The target is a DUF5666 domain-containing protein from a Pseudomonadota bacterium, and the binder is an antibody Fv made of two chains, VH and VL. Residues are numbered sequentially along each chain as shown.

Target: MFNRKGALLSLSLLLTAPLAVAHHSTANFDQTKEQTITGVVSYFAFTNPHSYIDLEATADPQSGKAEPYKVFAPGRVLLIRYDWLLPDLKAGDKVTITGAPDRKDPHFMYLKSITFASGKVWQRSQQIPE
Starting design: VH: DVQLQESGPSLVKPSQTLSLTCSVTGDSVTSNSWSWIRKFPGNRLEYMGYVSQSGSAYYNPSLKSRISITRDTSKNQYYLDLNSVTTEDTATYYCANYNGYYWGQGTLVTVSA VL: DIVLTQSPATLSVTPGNSVSLSCRASQSIDIFLHWYQQKSHESPRLLIKAADLRMSGIPSRFSGSGSGTDFTLSINSVETEDFGMYFCQQLYSEPWTFGGGTKLEIK

This is the structural model for those sequences.
């Protein structure tokens, strides 16, 4: 479906802002790279067309200094349909996130996987469009 | 394709420990979260718990300290131990992945003196 | 614990007719609801995930709808292989509880 959505998105690009935004926002992230951060959630937006997680986290366990990160994710419907089973991710939850860094600022990331405090992992399916 | 198969005793005496094994093929036991679910006489289903991808476990509070769910990565298996069983633990026991995509055939365990 | 109440407990239907099965949650569960079928002597089979997403290989006569607290599984033109038990399960909050089931039987 998403292999053909490139064509559908192209056909609808001038008519639908959500398709254009989804297509361009994922292009800002270097999907060939991964970085892993560990920290404490400050806010979770569980919304369409995109979700995001704000957290105070570190990529360097040696430093121990937390910095603000924003991690973008697929929208609520896609998250649920691809087995996001912890809808109550909330401020104070400790998580480990792996994701693709933004090409300009690695404090912005696109979610590939998250490990919750429970030890459960959600991993982005390759079937979810980038 | 992922396949799950329960094994263990079909009869357990009260006060003993019920121990079951789930053998997983077609996926690594570390690549999913794996659960135990039971169906009582009368068609009531109970989610018992799971072992997560990291090896941590979740247990239904109704089972509290009686339950343990563990795994063995070298055998590609995970296990249920349910302590101090009573006749009320008589049920068909299923292994399944945590979100219900794959289920074993189920094994009936009867708790009787 | 979130309670799921399924109704009716038993639904008798002549093959070819359509039916709707209800699942009501004691609090909002968003769309975190799965529907399972369990025929005699079989394991549960996941039919619908996330309230309305039909699993691959499930006939199109099965459909799900609802959000929040009120959910429906619809079966258009029931076939003889459809008789058995139907369960809903919430995956919103642990423990992930099941409904009490609806038995679909031949009229």
């Amino acid at each position: 479906m998403f292999n053909r959505k490139g064509a559908l998105l192209s056909l609808s690009l001038l008519l639908t802002a959500p398709l254009a935004v989804a297509h361009h926002s994922t292009a800002n992230f270097d999907q060939t790279k991964e970085q892993t951060i560990t920290g404490v959630v400050s806010y979770f937006a569980f919304t369409n067309p995109h979700s995001y997680i704000d957290l105070e986290a570190t990529a360097d366990p040696q430093s121990g200094k937390a910095e603000p990160y924003k991690v973008f994710a697929p929208g609520r419907v896609l998250l649920i349909r691809y087995d996001w089973l912890l809808p109550d991710l909330k401020a104070g939850d400790k998580v480990t996130i792996t994701g693709a860094p933004d090409r300009k600022d690695p404090h912005f990331m696109y979610l590939k996987s998250i490990t919750f405090a429970s030890g459960k992992v959600w991993q982005r399916s390759q079937q979810i469009p980038e | 394709d992922v396949q799950l198969q329960e094994s263990g005793p079909s009869l357990v005496k009260p006060s003993q420990t019920l121990s079951l094994t789930c053998s997983v093929t077609g996926d690594s036991v570390t690549s999913n979260s794996w659960s135990w679910i039971r169906k009582f006489p009368g068609n009531r289903l109970e989610y018992m718990g799971y072992v997560s991808q990291s090896g941590s476990a979740y247990y239904n509070p109704s089972l509290k300290s009686r339950i343990s769910i563990t795994r063995d990565t070298s055998k590609n298996q995970y296990y249920l131990d349910l302590n101090s069983v009573t006749t009320e633990d008589t049920a068909t026991y299923y292994c399944a992945n945590y979100n219900g995509y794959y289920w074993g055939q189920g094994t009936l365990v009867t708790v009787s003196a | 614990d979130i309670v799921l109440t399924q109704s009716p407990a038993t639904l008798s239907v002549t093959p070819g007719n359509s039916v709707s099965l209800s699942c009501r949650a004691s609090q909002s569960i968003d769309i975190f609801l799965h529907w399972y079928q369990q025929k005699s002597h079989e394991s549960p089979r996941l039919l619908i995930k996330a309230a309305d997403l039909r699993m691959s290989g499930i006939p199109s006569r099965f459909s799900g709808s609802g959000s929040g607290t009120d959910f429906t599984l619809s079966i258009n033109s029931v076939e003889t292989e459809d008789f058995g038990m139907y369960f809903c399960q919430q995956l919103y909050s642990e423990p992930w509880t099941f409904g009490g089931g609806t038995k679909l039987e031949i009229k």

Every structure and every verdict on binding below is computed, a forecast of interface quality that no experiment has tested.

## Round 1: Y50K in VH

Problem: Y50 sits in CDR-H2 of VH. We swap its aromatic ring for a long, positively charged chain. Would you expect Y50K to destabilise the binder–target complex?

Solution: Yes, the complex is predicted to be less stable, and the starting design remains the current lead. There, Y50 lies against the target's K120. The variant has no reliable modelled pose, so its new contacts can't be read. A likely reason is charge: the mutation sets a lysine near a lysine, and like charges repel.

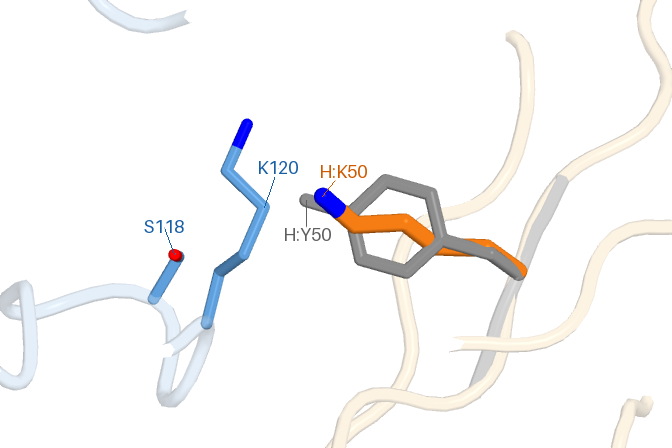
VH Y50K laid onto the earlier design's pose, near the target's S118 and K120, with the old side chain in gray, the new one in orange and the target's residues in blue. These views use one predicted model apiece and draw its polar contacts as dashes; the discussion ignores those that don't recur across predictions.

## Round 2: A50L in VL

Problem: A50 is a small residue in CDR-L2 of VL. Leucine is also hydrophobic, but bulkier. How does the A50L variant stack up against the current lead on binding?

Solution: Far behind it, by prediction, so A50 stays. In the current lead, this alanine nestles against the target's I80 and R81. The model can't place the variant with confidence, but size is the plausible culprit: leucine may need more room than this spot offers.

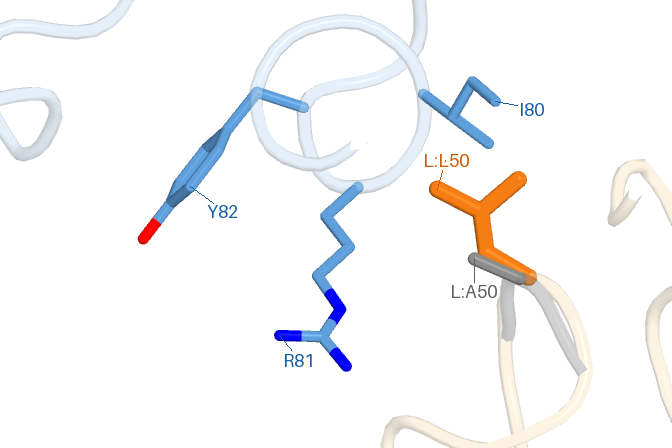
VL A50L laid onto the earlier design's pose, with the target's I80, R81 and Y82.

## Round 3: L91M in VL

Problem: L91 belongs to CDR-L3 of VL. Methionine is similar in size and also hydrophobic, though more flexible. Does the L91M variant lose affinity for the target?

Solution: Yes, a large loss of affinity is predicted, and L91 is kept. It makes hydrophobic contact with the target's L85. No trustworthy pose emerges for M91, and the contacts don't explain why so mild a swap should cost so much.

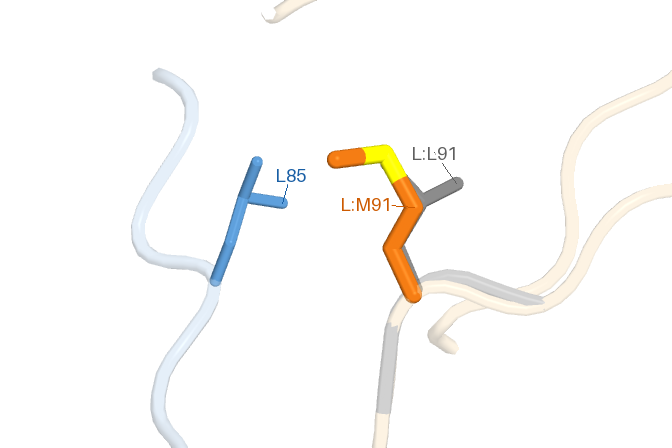
VL L91M laid onto the earlier design's pose, beside the target's L85.

## Round 4: Y98N in VH

Problem: Y98 is in CDR-H3 of VH. Asparagine is smaller and polar, with no ring. Does Y98N help or hurt?

Solution: It hurts, and badly, according to the prediction; the current lead is unchanged. Y98 rests its ring on the target's L85. The variant's pose is too uncertain to read, but asparagine probably makes a poor partner for a leucine, having neither the ring nor the greasy surface.

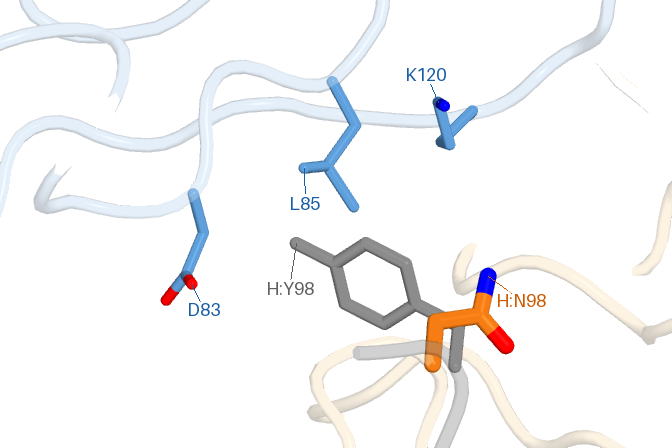
VH Y98N laid onto the earlier design's pose, with the target's D83, L85 and K120.

## Round 5: A50M in VL

Problem: Back to A50 in CDR-L2 of VL, this time with a long, flexible hydrophobic side chain. Would you expect A50M to destabilise the binder–target complex?

Solution: Yes, destabilisation is the prediction, though the drop is not as severe as with leucine. A50 remains, touching the target's I80 and R81. Once more there is no dependable pose for the variant. Two larger hydrophobic residues have now fared poorly here, which suggests that the position favors a small one.

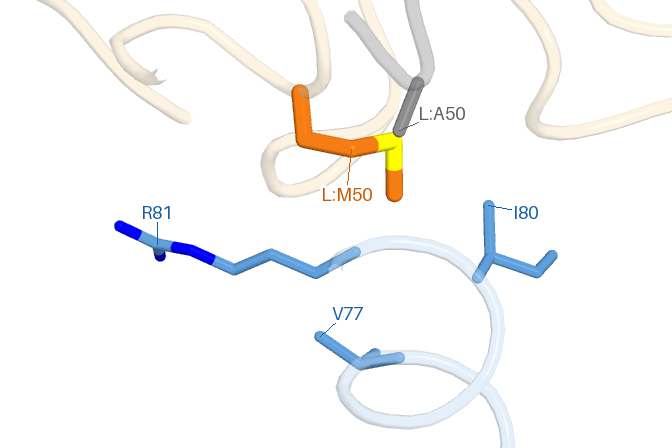
VL A50M, with the target's V77, I80 and R81.

## Round 6: Y92R in VL

Problem: Y92 sits in CDR-L3 of VL. Arginine replaces its ring with a long, positively charged chain. How does the Y92R variant stack up against the current lead on binding?

Solution: Far ahead of it, by prediction, and Y92R is carried forward. Y92 packed against the target's P87. R92 keeps that contact and adds a salt bridge with the target's D88. Elsewhere in VL, K49 gains a salt bridge with the target's D83. The likely benefit is charge pairing, positive binder residues meeting negative target ones.

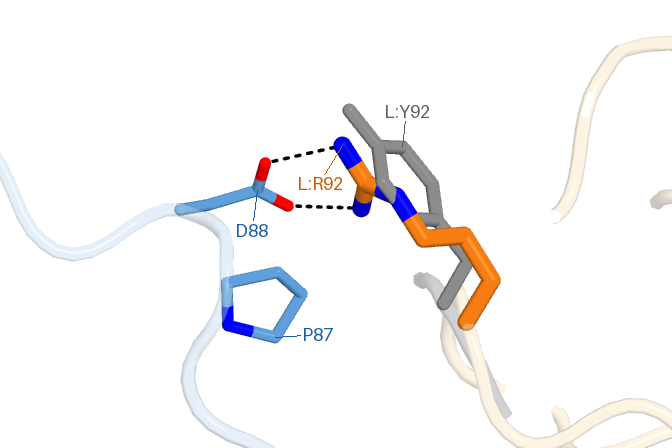
VL Y92R, with the target's P87 and D88.

## Round 7: S56N in VH

Problem: S56 is in CDR-H2 of VH. Asparagine is also polar, but a little larger. Does the S56N variant lose affinity for the target?

Solution: No, affinity is predicted to hold about level, so the mutation is not adopted. S56 only grazes the target's S118, while N56 lightly touches A117, S118 and G119. Meanwhile S52 in VH loses its H-bond to the backbone of G119. Perhaps the small gain and the small loss cancel.

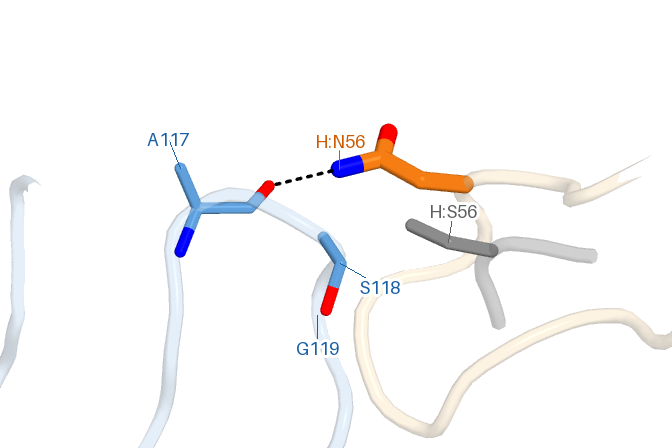
VH S56N, with the target's A117, S118 and G119.

## Round 8: E94D in VL

Problem: E94 is in CDR-L3 of VL. Aspartate carries the same negative charge on a shorter side chain. Does E94D help or hurt?

Solution: It hurts, the prediction says, and E94 stays. In the current lead, E94 forms a salt bridge with the target's K120; D94 holds no lasting contact with the target at all. Since the charge is the same, the shorter reach is the probable cause.

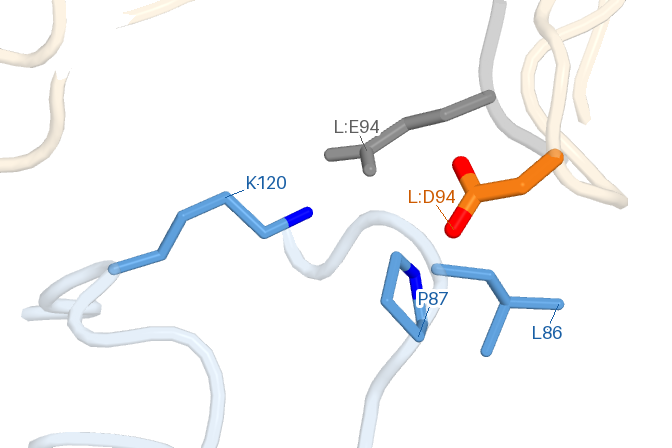
VL E94D, with the target's L86, P87 and K120.

## Round 9: Y101S in VH

Problem: Y101 lies in CDR-H3 of VH. Serine keeps a hydroxyl but drops the ring. Would you expect Y101S to destabilise the binder–target complex?

Solution: Yes, the complex is predicted to be less stable, and Y101 is retained. It packs on the target's D83 and H-bonds to it, whereas S101 keeps no steady contact with the target. Two VH neighbors gain something: S54 an H-bond to the backbone of G119, and N99 packing on D83. These apparently don't make up for the loss. Serine is probably too short to replace the H-bond.

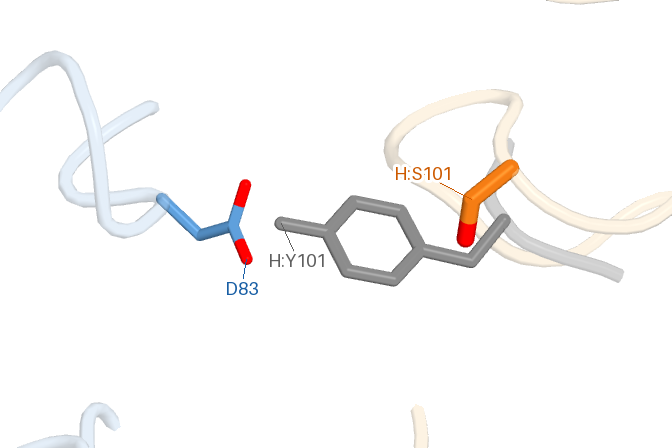
VH Y101S, beside the target's D83.

## Round 10: I31G in VL

Problem: I31 is in CDR-L1 of VL. Glycine removes the side chain altogether. How does the I31G variant stack up against the current lead on binding?

Solution: Behind it, by prediction, so I31 remains. I31 packs on the target's V77 and I80, while G31 merely brushes I80. Three other VL residues, F32, L91 and W96, also lose their packing on L85. There are gains, an H-bond from VH Y50 to K120 and packing of VL F32 on W84, but they seem not to compensate. The simplest reading is lost hydrophobic contact.

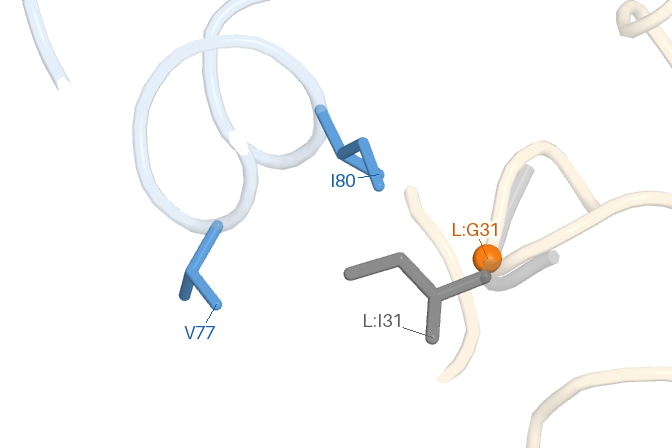
VL I31G, with the target's V77 and I80.

## Round 11: W96V in VL

Problem: W96 is in CDR-L3 of VL. Valine is hydrophobic too, but far smaller. Does the W96V variant lose affinity for the target?

Solution: No, it is predicted to gain affinity, and W96V joins Y92R in the current lead. W96 packed on the target's L85; V96 packs on L86 instead. Around it in VL, L91 forms a backbone-to-backbone H-bond with L86, and E94 now packs on L86. In VH, N99 packs on D83. Possibly the smaller side chain leaves its neighbors more room to engage the target.

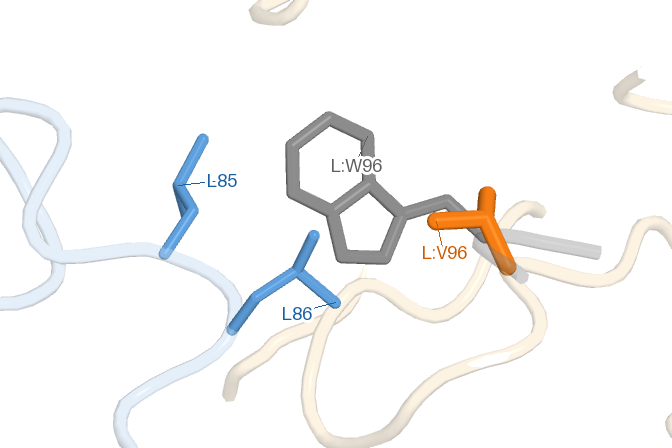
VL W96V, with the target's L85 and L86.

## Round 12: N99Q in VH

Problem: N99 sits in CDR-H3 of VH. Glutamine has the same amide group on a longer chain. Does N99Q help or hurt?

Solution: It helps, by prediction, and is carried forward. The contacts don't show why. N99 both packs on the target's D83 and H-bonds to it; Q99 keeps the packing but not the H-bond. VL R92 also loses its packing on P87. On paper that is a net loss, so the reason stays open.

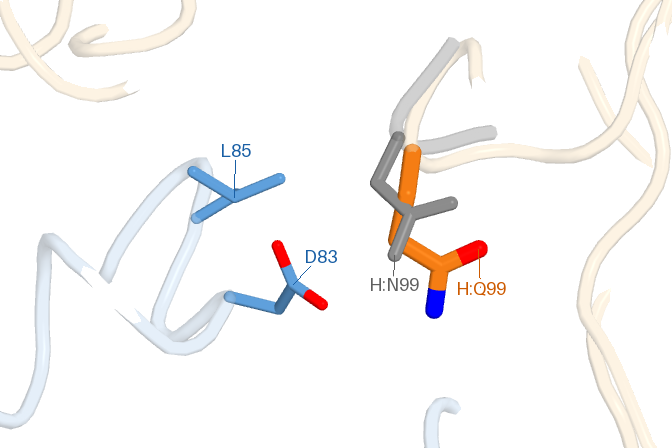
VH N99Q, with the target's D83 and L85.

## Round 13: S33D in VH

Problem: S33 is in CDR-H1 of VH. Aspartate brings a negative charge. Would you expect S33D to destabilise the binder–target complex?

Solution: Yes, it is predicted to be destabilising, and S33 stays. S33 just skims the target's K120, and D33 packs on it more fully. VL R92 also gains a salt bridge with D88. Against that, two VH residues lose H-bonds to the target's backbone: Q53 to V121 and Y98 to L85. An opposite charge near a lysine sounds attractive, but here it seems not to repay what is disturbed around it.

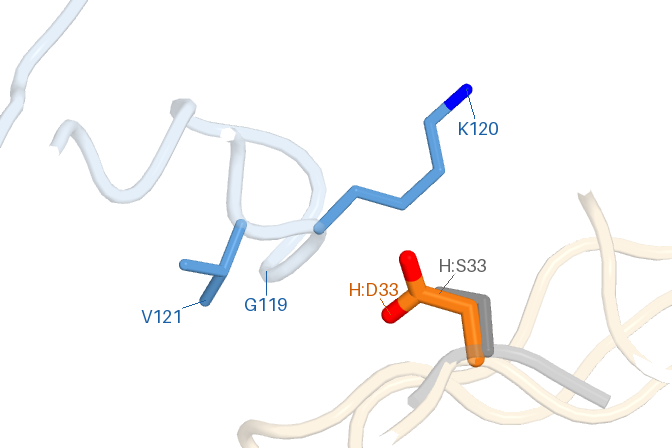
VH S33D, with the target's G119, K120 and V121.

## Round 14: Y98F in VH

Problem: We return to Y98 in CDR-H3 of VH. Phenylalanine keeps the ring and loses only the hydroxyl. How does the Y98F variant stack up against the current lead on binding?

Solution: Roughly level, by prediction, so the current lead keeps Y98. Y98 packs on the target's L85, L86 and K120, and H-bonds to K120 and to the backbone of L85. F98 retains all of the packing and neither H-bond. Set beside the heavy predicted cost of asparagine, this suggests that the ring matters more here than the hydroxyl.

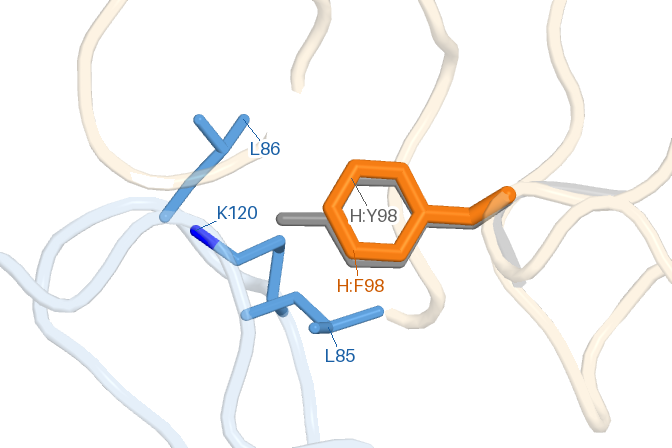
VH Y98F, with the target's L85, L86 and K120.

## Round 15: Y101F in VH

Problem: The same subtraction, one hydroxyl, now at Y101 in CDR-H3 of VH. Does the Y101F variant lose affinity for the target?

Solution: Yes, a large loss of affinity is predicted, and Y101 stays. Y101 H-bonds to the target's D83; F101 packs on D83 without that bond. VH Q99 gains packing on L85, apparently to little effect. An acidic residue probably prefers a polar partner to a purely hydrophobic ring.

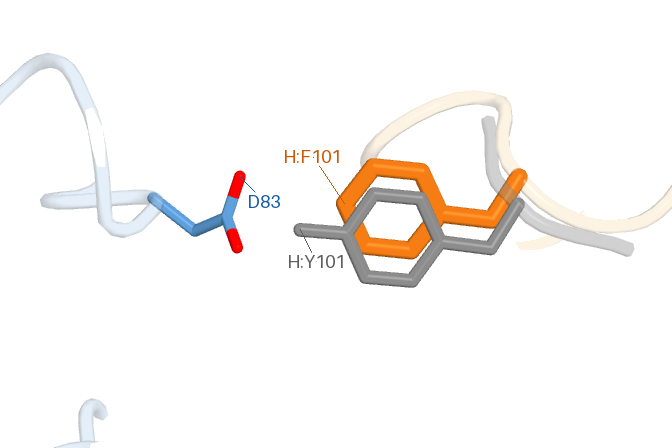
VH Y101F, beside the target's D83.

## What this target wants from a binder

The best design overall is the start plus VL Y92R + W96V and VH N99Q, predicted to bind far better than the starting design.

Final design: VH: DVQLQESGPSLVKPSQTLSLTCSVTGDSVTSNSWSWIRKFPGNRLEYMGYVSQSGSAYYNPSLKSRISITRDTSKNQYYLDLNSVTTEDTATYYCANYQGYYWGQGTLVTVSA VL: DIVLTQSPATLSVTPGNSVSLSCRASQSIDIFLHWYQQKSHESPRLLIKAADLRMSGIPSRFSGSGSGTDFTLSINSVETEDFGMYFCQQLRSEPVTFGGGTKLEIK

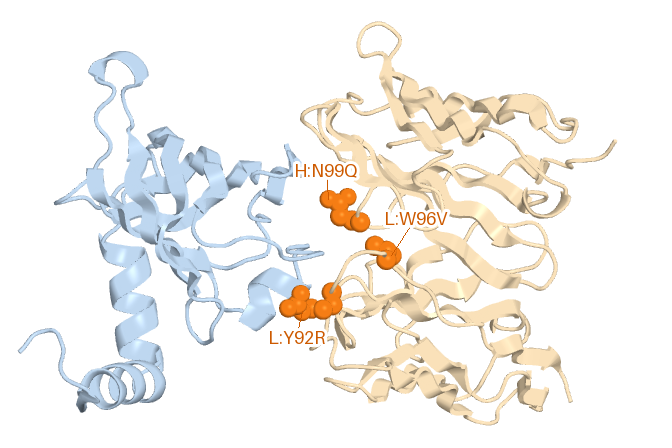
The whole final complex, with the target in pale blue, the binder in pale orange and the side chains that differ from the start as orange spheres.

The predictions favor a hydrophobic center around the target's I80, L85 and L86. In VH, position 98 wants an aromatic ring, with or without its hydroxyl, and not asparagine. In VL, keep I31 rather than glycine, keep L91 even against methionine, and keep position 50 small. At VL 96, valine is favored over tryptophan, so bigger is not always better.

Around that center, polarity and charge matter. VH Y101 should keep its H-bond to D83, since both serine and phenylalanine lose it and fare worse. At VL 92, arginine is strongly favored over tyrosine, but its salt bridge with D88 is absent from the final modelled contacts, so its lasting role is uncertain. VL E94 is favored over the shorter aspartate, even though in the final model it packs on L86 rather than pairing with K120.

Near K120, avoid lysine at VH 50, and don't assume that an added negative charge will help, as S33D shows. VH 56 tolerates serine or asparagine. Glutamine is favored at VH 99, for reasons the contacts leave open. The salt bridges from VL D30 to R76 and from VL D52 to R81 persist in the final model, but neither position was varied, so their worth is untested even by prediction.